An arginine, set between two phenylalanines in a loop, was the most distinctive residue of this site on a polysaccharide deacetylase from the Bacteroidota/Chlorobiota group. A 63-residue minibinder was modelled against it. All structures and outcomes here were computed, not measured.

Target: MINSYSNYIRLFRFPYLKEGNTQGKVDSIRQFLKEKKYKNGHVTIDASDWYIDSRLRKRLKENSDANIEGFKNFYLQHIFERATFYENLSYKMTGRHINHTLLLHHNLTAALFLDDLIQMFKEKGWNIIPAEEAYKDPIFNKSPNHAGESLIWALAKDSGDFEEILRYPAEDSRYEKNKMDHLGL

Starting binder: MNLALLDPDSDDFDEDEDEIDFDGYSVTQFREKIDEISIVMFRFRNKETGTSFYDLLVFLQRR

Predicted complex (target, then binder):
Amino acid sequence: MINSYSNYIRLFRFPYLKEGNTQGKVDSIRQFLKEKKYKNGHVTIDASDWYIDSRLRKRLKENSDANIEGFKNFYLQHIFERATFYENLSYKMTGRHINHTLLLHHNLTAALFLDDLIQMFKEKGWNIIPAEEAYKDPIFNKSPNHAGESLIWALAKDSGDFEEILRYPAEDSRYEKNKMDHLGL
Amino acid sequence: MNLALLDPDSDDFDEDEDEIDFDGYSVTQFREKIDEISIVMFRFRNKETGTSFYDLLVFLQRR
Repeated sequence: MINSYSNYIRLFRFPYLKEGNTQGKVDSIRQFLKEKKYKNGHVTIDASDWYIDSRLRKRLKENSDANIEGFKNFYLQHIFERATFYENLSYKMTGRHINHTLLLHHNLTAALFLDDLIQMFKEKGWNIIPAEEAYKDPIFNKSPNHAGESLIWALAKDSGDFEEILRYPAEDSRYEKNKMDHLGL
Repeated sequence: MNLALLDPDSDDFDEDEDEIDFDGYSVTQFREKIDEISIVMFRFRNKETGTSFYDLLVFLQRR
């Protein structure tokens, strides 16, 4: 019964977005997944949720009664800002709104804040959709030349048209550290 | 009350029967049984150490 629902899709994700360290390994795993009818679980929206989580865990280890509201607000704002970046970039590239996959991690920030994050996306006019519906978007049929980053970052990098707004690494603790320090987080 | 605990072993998730080995990891997919949010998790089990970490995916569409 449960397996008859439309959200049942065979997805594979590479650890750390890494498809392999040689072209031969990349080609071999891609062929295996194709033969088994697995889709690559590409990510369109990446973020530094893992870094925010590490800062929160450190704060709570130092003071278990610390007020976490600032961390929640930063988490929500940061993820929405990155979602907006990748949506705007994909719109510039395609002329349409694509279906997005948001990469988060199973950690303390997700346990505490995921419900608020989902509610914020809904309030800002985004729909939460089933995985199977998301991966029907033709953007997921593209094969970028770069691994280890968002699909949208990689396709934008491949085009050569967006160098002035792309940064590398696309997501990294270095971008959030000073902001969080300044906020006292 | 929504339990913010995302437990892949709970009755709220189905585990994919297939495990796929890649780059020293065993990779397993977990899908939420109730489709309205459609959370998917991937466990990456390090085959050498036995430790694991999890990616969590949410799927979005702007209108």

That arginine, target R13, formed a salt bridge with binder D55 and touched binder F42, F44 and L57. Binder residues 54 to 61 paired their backbone with two target segments, H100 to H106 and N127 to I129. Each mutant was made from and compared with the template, the best design so far.

## K33F and F44Y

K33F with F44Y was predicted to make little difference. The tyrosine kept the old packing on target R13, F14 and P15 and added hydrogen bonds to R13, while loop position 33 lost a glancing contact with target Y5. New hydrogen bonds may only repay the cost of displacing water.

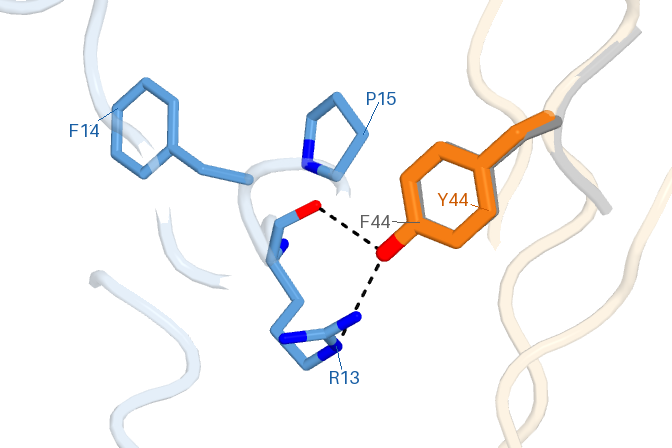
F44Y beside target R13, F14 and P15, with the old side chain gray, the new one orange and target residues blue. These views use one predicted model apiece and draw its polar contacts as dashes; the text goes by what most predictions agree on, which may be fewer bonds.

## K33F and L60F

Pairing K33F with L60F was expected to neither help nor hurt. Binder F60 retained leucine's contacts with target L102, F121 and W126 and also reached I128, so this hydrophobic pocket appeared to have room for a ring. Binder F33 found no lasting partner.

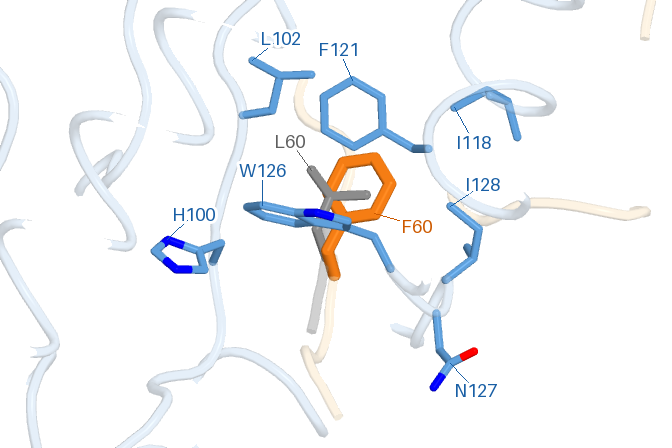
L60F among target L102, F121, W126 and I128.

## E32N and L60Y

The E32N, L60Y mutant was expected to be a weaker binder. Tyrosine touched the same target residues as phenylalanine had, but its hydroxyl may have been costly to bury. Binder position 32 made no consistent contact either way, though an indirect effect remained possible.

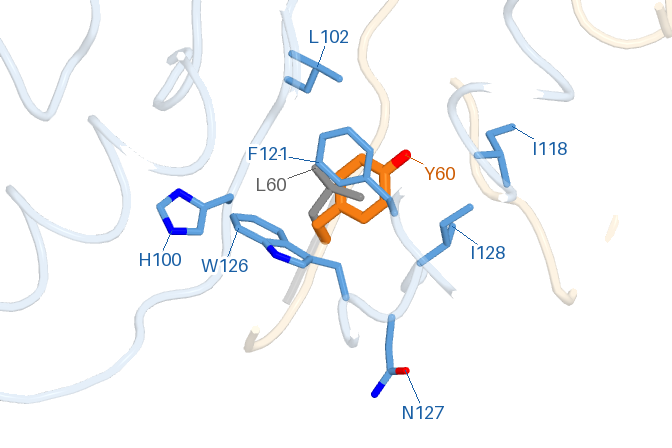
L60Y among target L102, F121, W126 and I128.

## D16L and L57Y

D16L and L57Y were predicted to be harmless, without improving the template. Binder Y57 gained hydrogen bonds to target R13 and the G41 backbone, while loop position 16 traded a hydrogen bond to target Y38 for packing on Y8. Gain and loss may have cancelled.

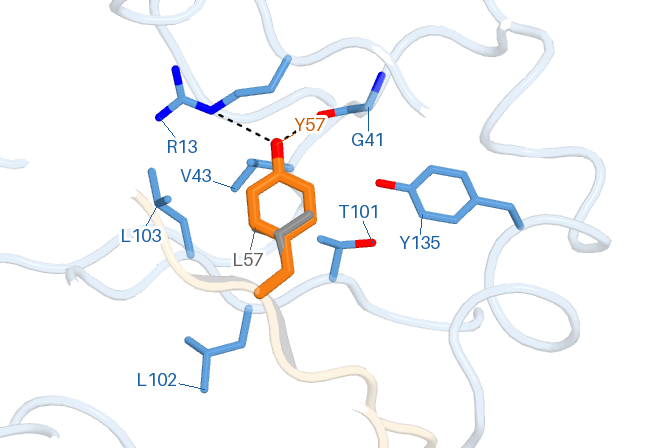
L57Y near target R13, G41, V43, T101 and L103.

## L60E and R62K

Together, L60E and R62K were computed to be highly unfavorable. The mutant could not be placed reliably on the target, leaving its contacts unknown. Burying a carboxylate among target L102, F121 and W126 was the likeliest problem, although binder R62's packing on target E87, H97 and W126 was also at stake.

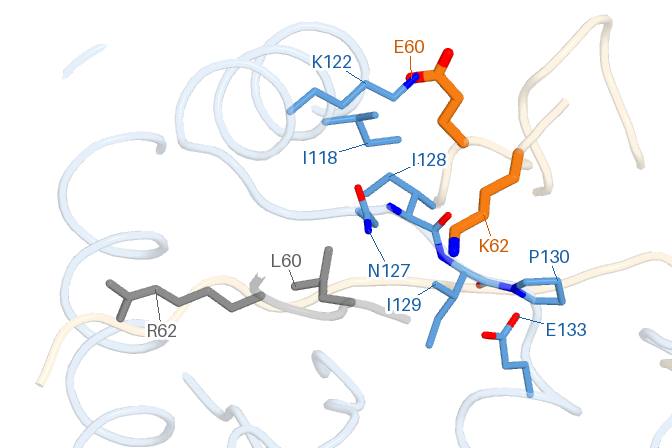
L60E and R62K laid onto the template's pose, near target I118, K122, N127 and I128.

## I34S and L60F

With I34S and L60F, the design was expected to be a stronger binder, and it became the template. Binder F60 again added target I128 to its contacts, and loop position 34, previously unengaged, now grazed target S6. Since L60F had brought no gain alongside K33F, either the serine contributed or K33F had masked a benefit.

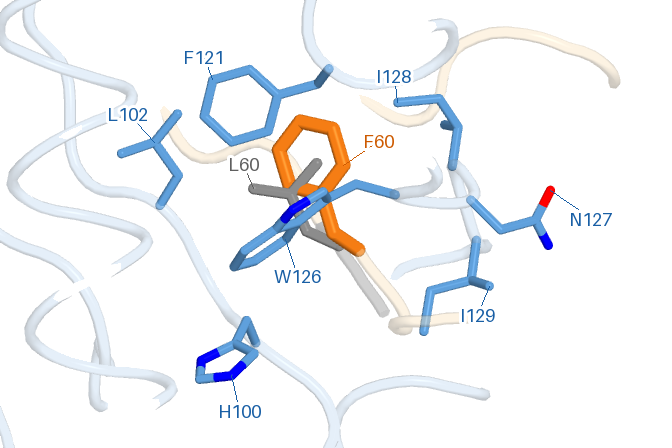
L60F with target H100, L102, F121, W126 and I128.

## D23T and Y25H

D23T plus Y25H was expected to hurt. Binder D23, in a loop, had formed salt bridges with target K18 and K25, whereas neutral threonine only brushed P15. The smaller ring at binder position 25 kept target P15 but lost Y16. Either loss could have mattered.

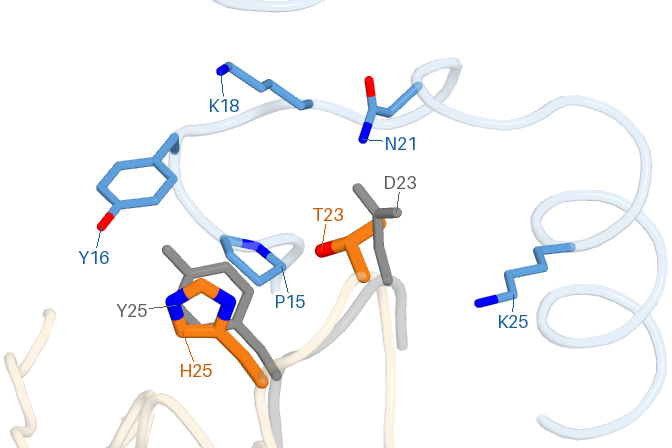
D23T and Y25H near target P15, Y16, K18 and K25.

## D14H and D55L

The combination of D14H and D55L was predicted to be harmful. Binder L55 lay against target L103 and H105 and no longer held a like charge near E149, but it gave up the salt bridge to R13, plausibly a poor exchange. Binder position 14 also lost its hydrogen bond to target Y5.

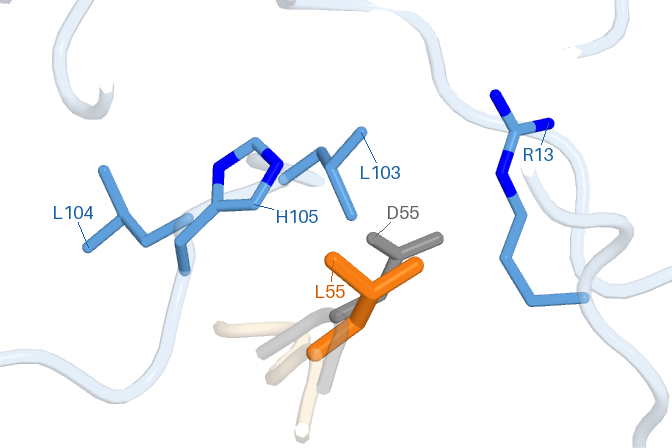
D55L beside target R13, L103 and H105.

## F53Y and Q61F

F53Y and Q61F were expected to give a much weaker binder. Binder Y53 added a hydrogen bond to the backbone of target Y16. Binder F61 kept its strand pairing but could only rest against target N99, where glutamine's amide had made a hydrogen bond. That loss may explain part of the drop.

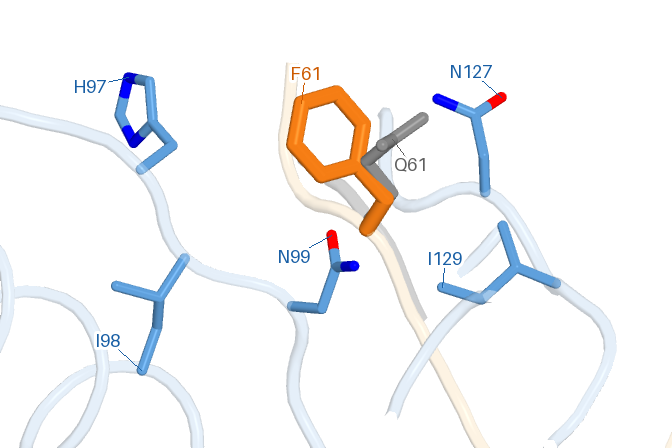
Q61F beside target N99, N127 and I129.

## E17R and I20H

E17R with I20H was computed to be unfavorable. Reversing the charge at binder position 17 removed a salt bridge to target R10 and a hydrogen bond to Y8. Binder H20 bonded to the backbone of target R13 but lost F32 and Y38, aromatic neighbors that probably suited nonpolar isoleucine better.

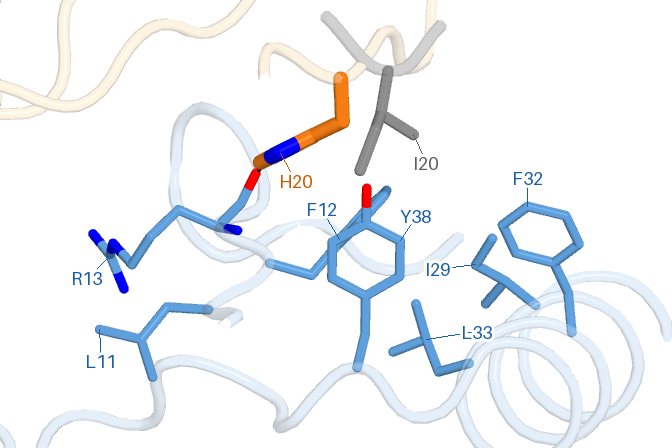
I20H among target F12, R13, F32 and Y38.

## D16Y and D23R

D16Y and D23R were predicted to be very harmful. Binder R23 reached the backbone of target K18 and E19, but it replaced two salt bridges with a positive charge near lysines, probably a repulsive arrangement. Binder position 16 moved from target Y38 to Y8, a shift tolerated earlier with leucine, which pointed suspicion toward D23R.

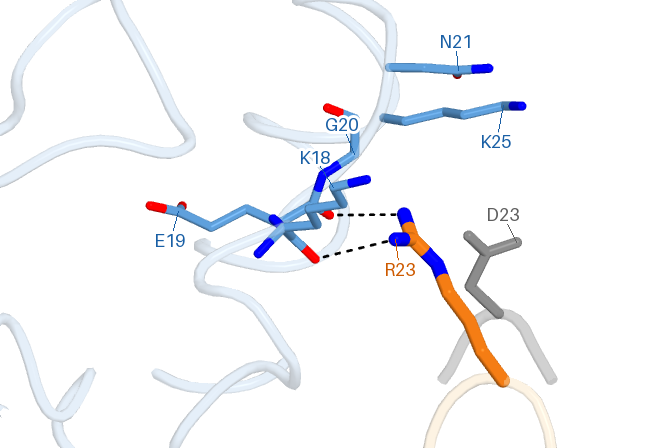
D23R near target K18, E19 and K25.

## L6H and F59L

Combining L6H with F59L was expected to hurt badly. Binder position 59 kept its backbone bond to target I129 but stopped packing against it, so leucine may have underfilled the space beside target A131, A134 and Y135. Binder position 6 exchanged packing on target H106 and A110 for L114. These modest changes did not fully explain the drop.

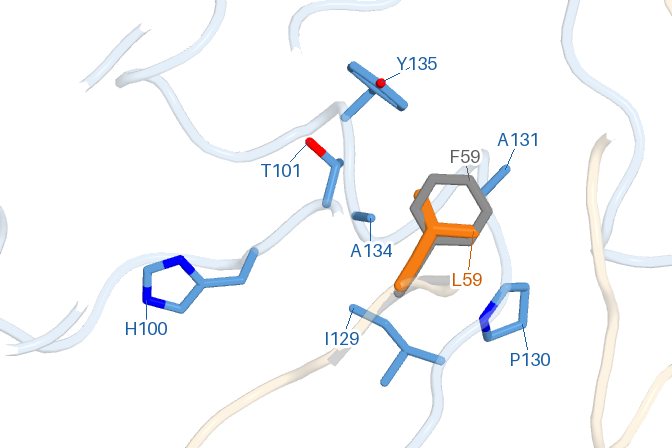
F59L among target T101, I129, A131, A134 and Y135.

## D18E and E32Y

D18E with E32Y was predicted to be helpful, and both mutations entered the template. The longer acid at loop position 18 switched its salt bridge from target R10 to K36 and packed on Y38. Because binder E17 already engaged target R10, giving each acid its own partner may have helped. Binder position 32 simply kept its backbone hydrogen bond to target N7, and its contribution was unclear.

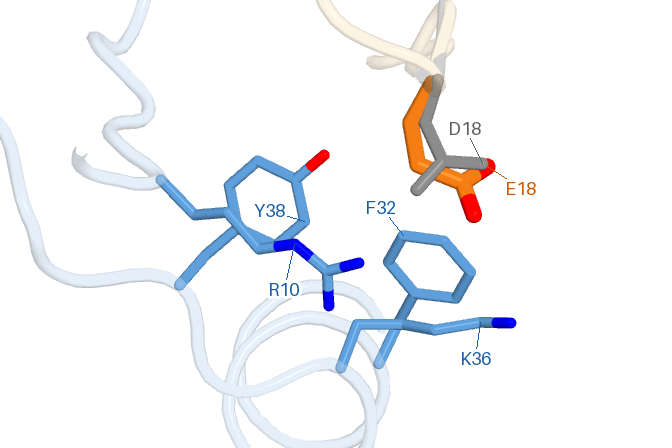
D18E near target R10, K36 and Y38.

## L3I and E17R

The mutant carrying L3I and E17R was expected to be a weaker binder. Binder position 3 still touched target D115, whereas position 17 again lost target Y8 and R10. The repetition suggested that an acid suited this spot beside the target's arginine.

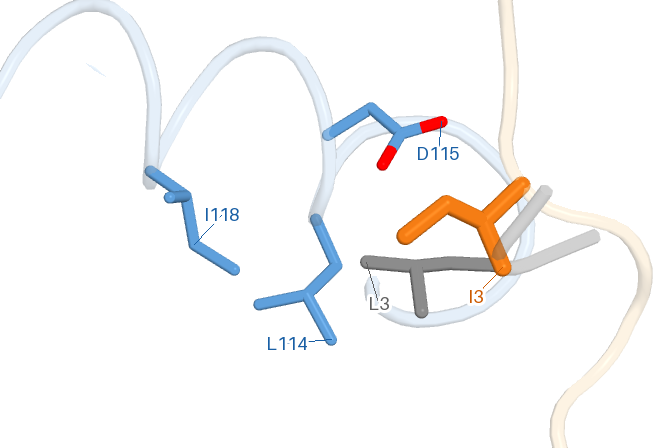
L3I near target L114, D115 and I118.

## I37Q and Q61S

I37Q and Q61S were computed to be unfavorable. Binder position 37 stayed at the fringe of the interface. Binder S61 preserved the backbone pairing with target N127 but lost the hydrogen bond to N99, as phenylalanine had, presumably because serine was too short.

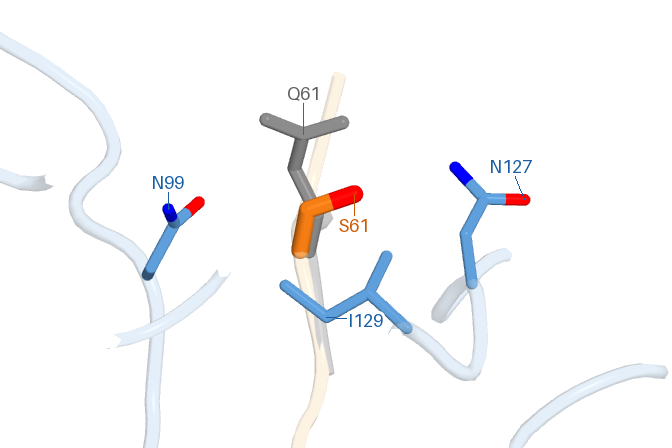
Q61S beside target N99, N127 and I129.

## D55E and F60P

D55E with F60P was predicted to be harmless, and the template stayed unchanged. Glutamate preserved the salt bridge to target R13. Proline lost target I128 but retained L102, F121, W126 and a backbone bond to H100. Although proline lacks an amide hydrogen and often disrupts strands, its nonpolar ring apparently fitted here.

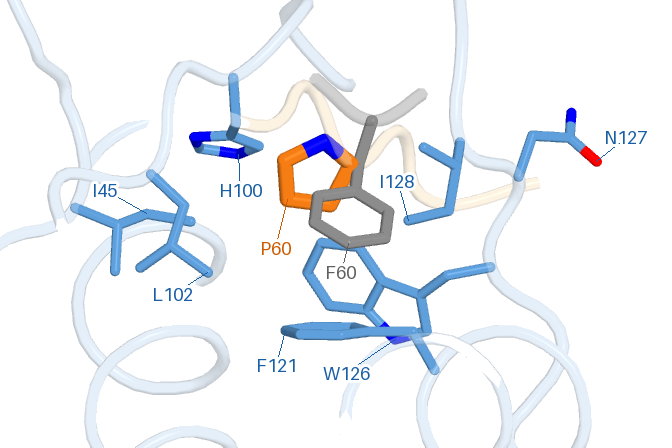
F60P among target H100, L102, F121 and W126.

## E18D and V27L

E18D together with V27L was expected to hurt severely. The shorter acid returned from target K36 to R10, undoing the earlier switch. Binder L27 touched target F12 just as valine had. Its extra bulk might have crowded the interface, but the contacts did not establish that.

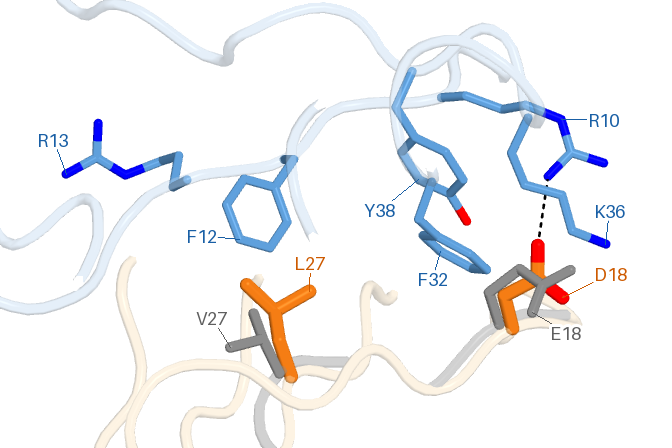
E18D and V27L near target R10, F12, K36 and Y38.

## The resulting design

The best design carried D18E, E32Y, I34S and L60F, and was expected to be a much stronger binder than the starting one.

Final binder: MNLALLDPDSDDFDEDEEEIDFDGYSVTQFRYKSDEISIVMFRFRNKETGTSFYDLLVFFQRR

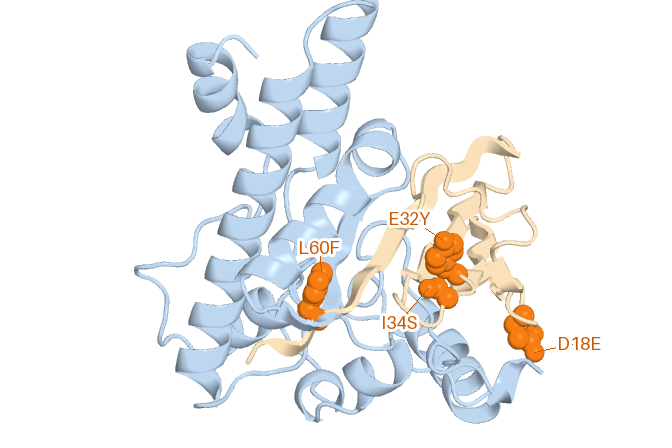
The final complex, with the target pale blue, the binder pale orange and the side chains that differ from the start as orange spheres.

Because mutations came in pairs, preferences at single positions remained inferences. The predictions favored a binder strand paired with the target along positions 54 to 61. It carried an acid at 55 for target R13, phenylalanine at 59, a nonpolar residue at 60 for target L102, F121 and W126, and glutamine at 61 for target N99. Binder I20, F22, Y25, V27, F42 and F44 covered the target's aromatic-rich loop and its surroundings.

The predictions also favored acidic binder loops, with E17 facing target R10, E18 reaching target K36, and D23 meeting target K18 and K25. They disfavored mutants with positive charge at binder position 17 or 23, no acid at 55, a polar group at 20 or 60, a smaller side chain at 59 or a larger one at 27.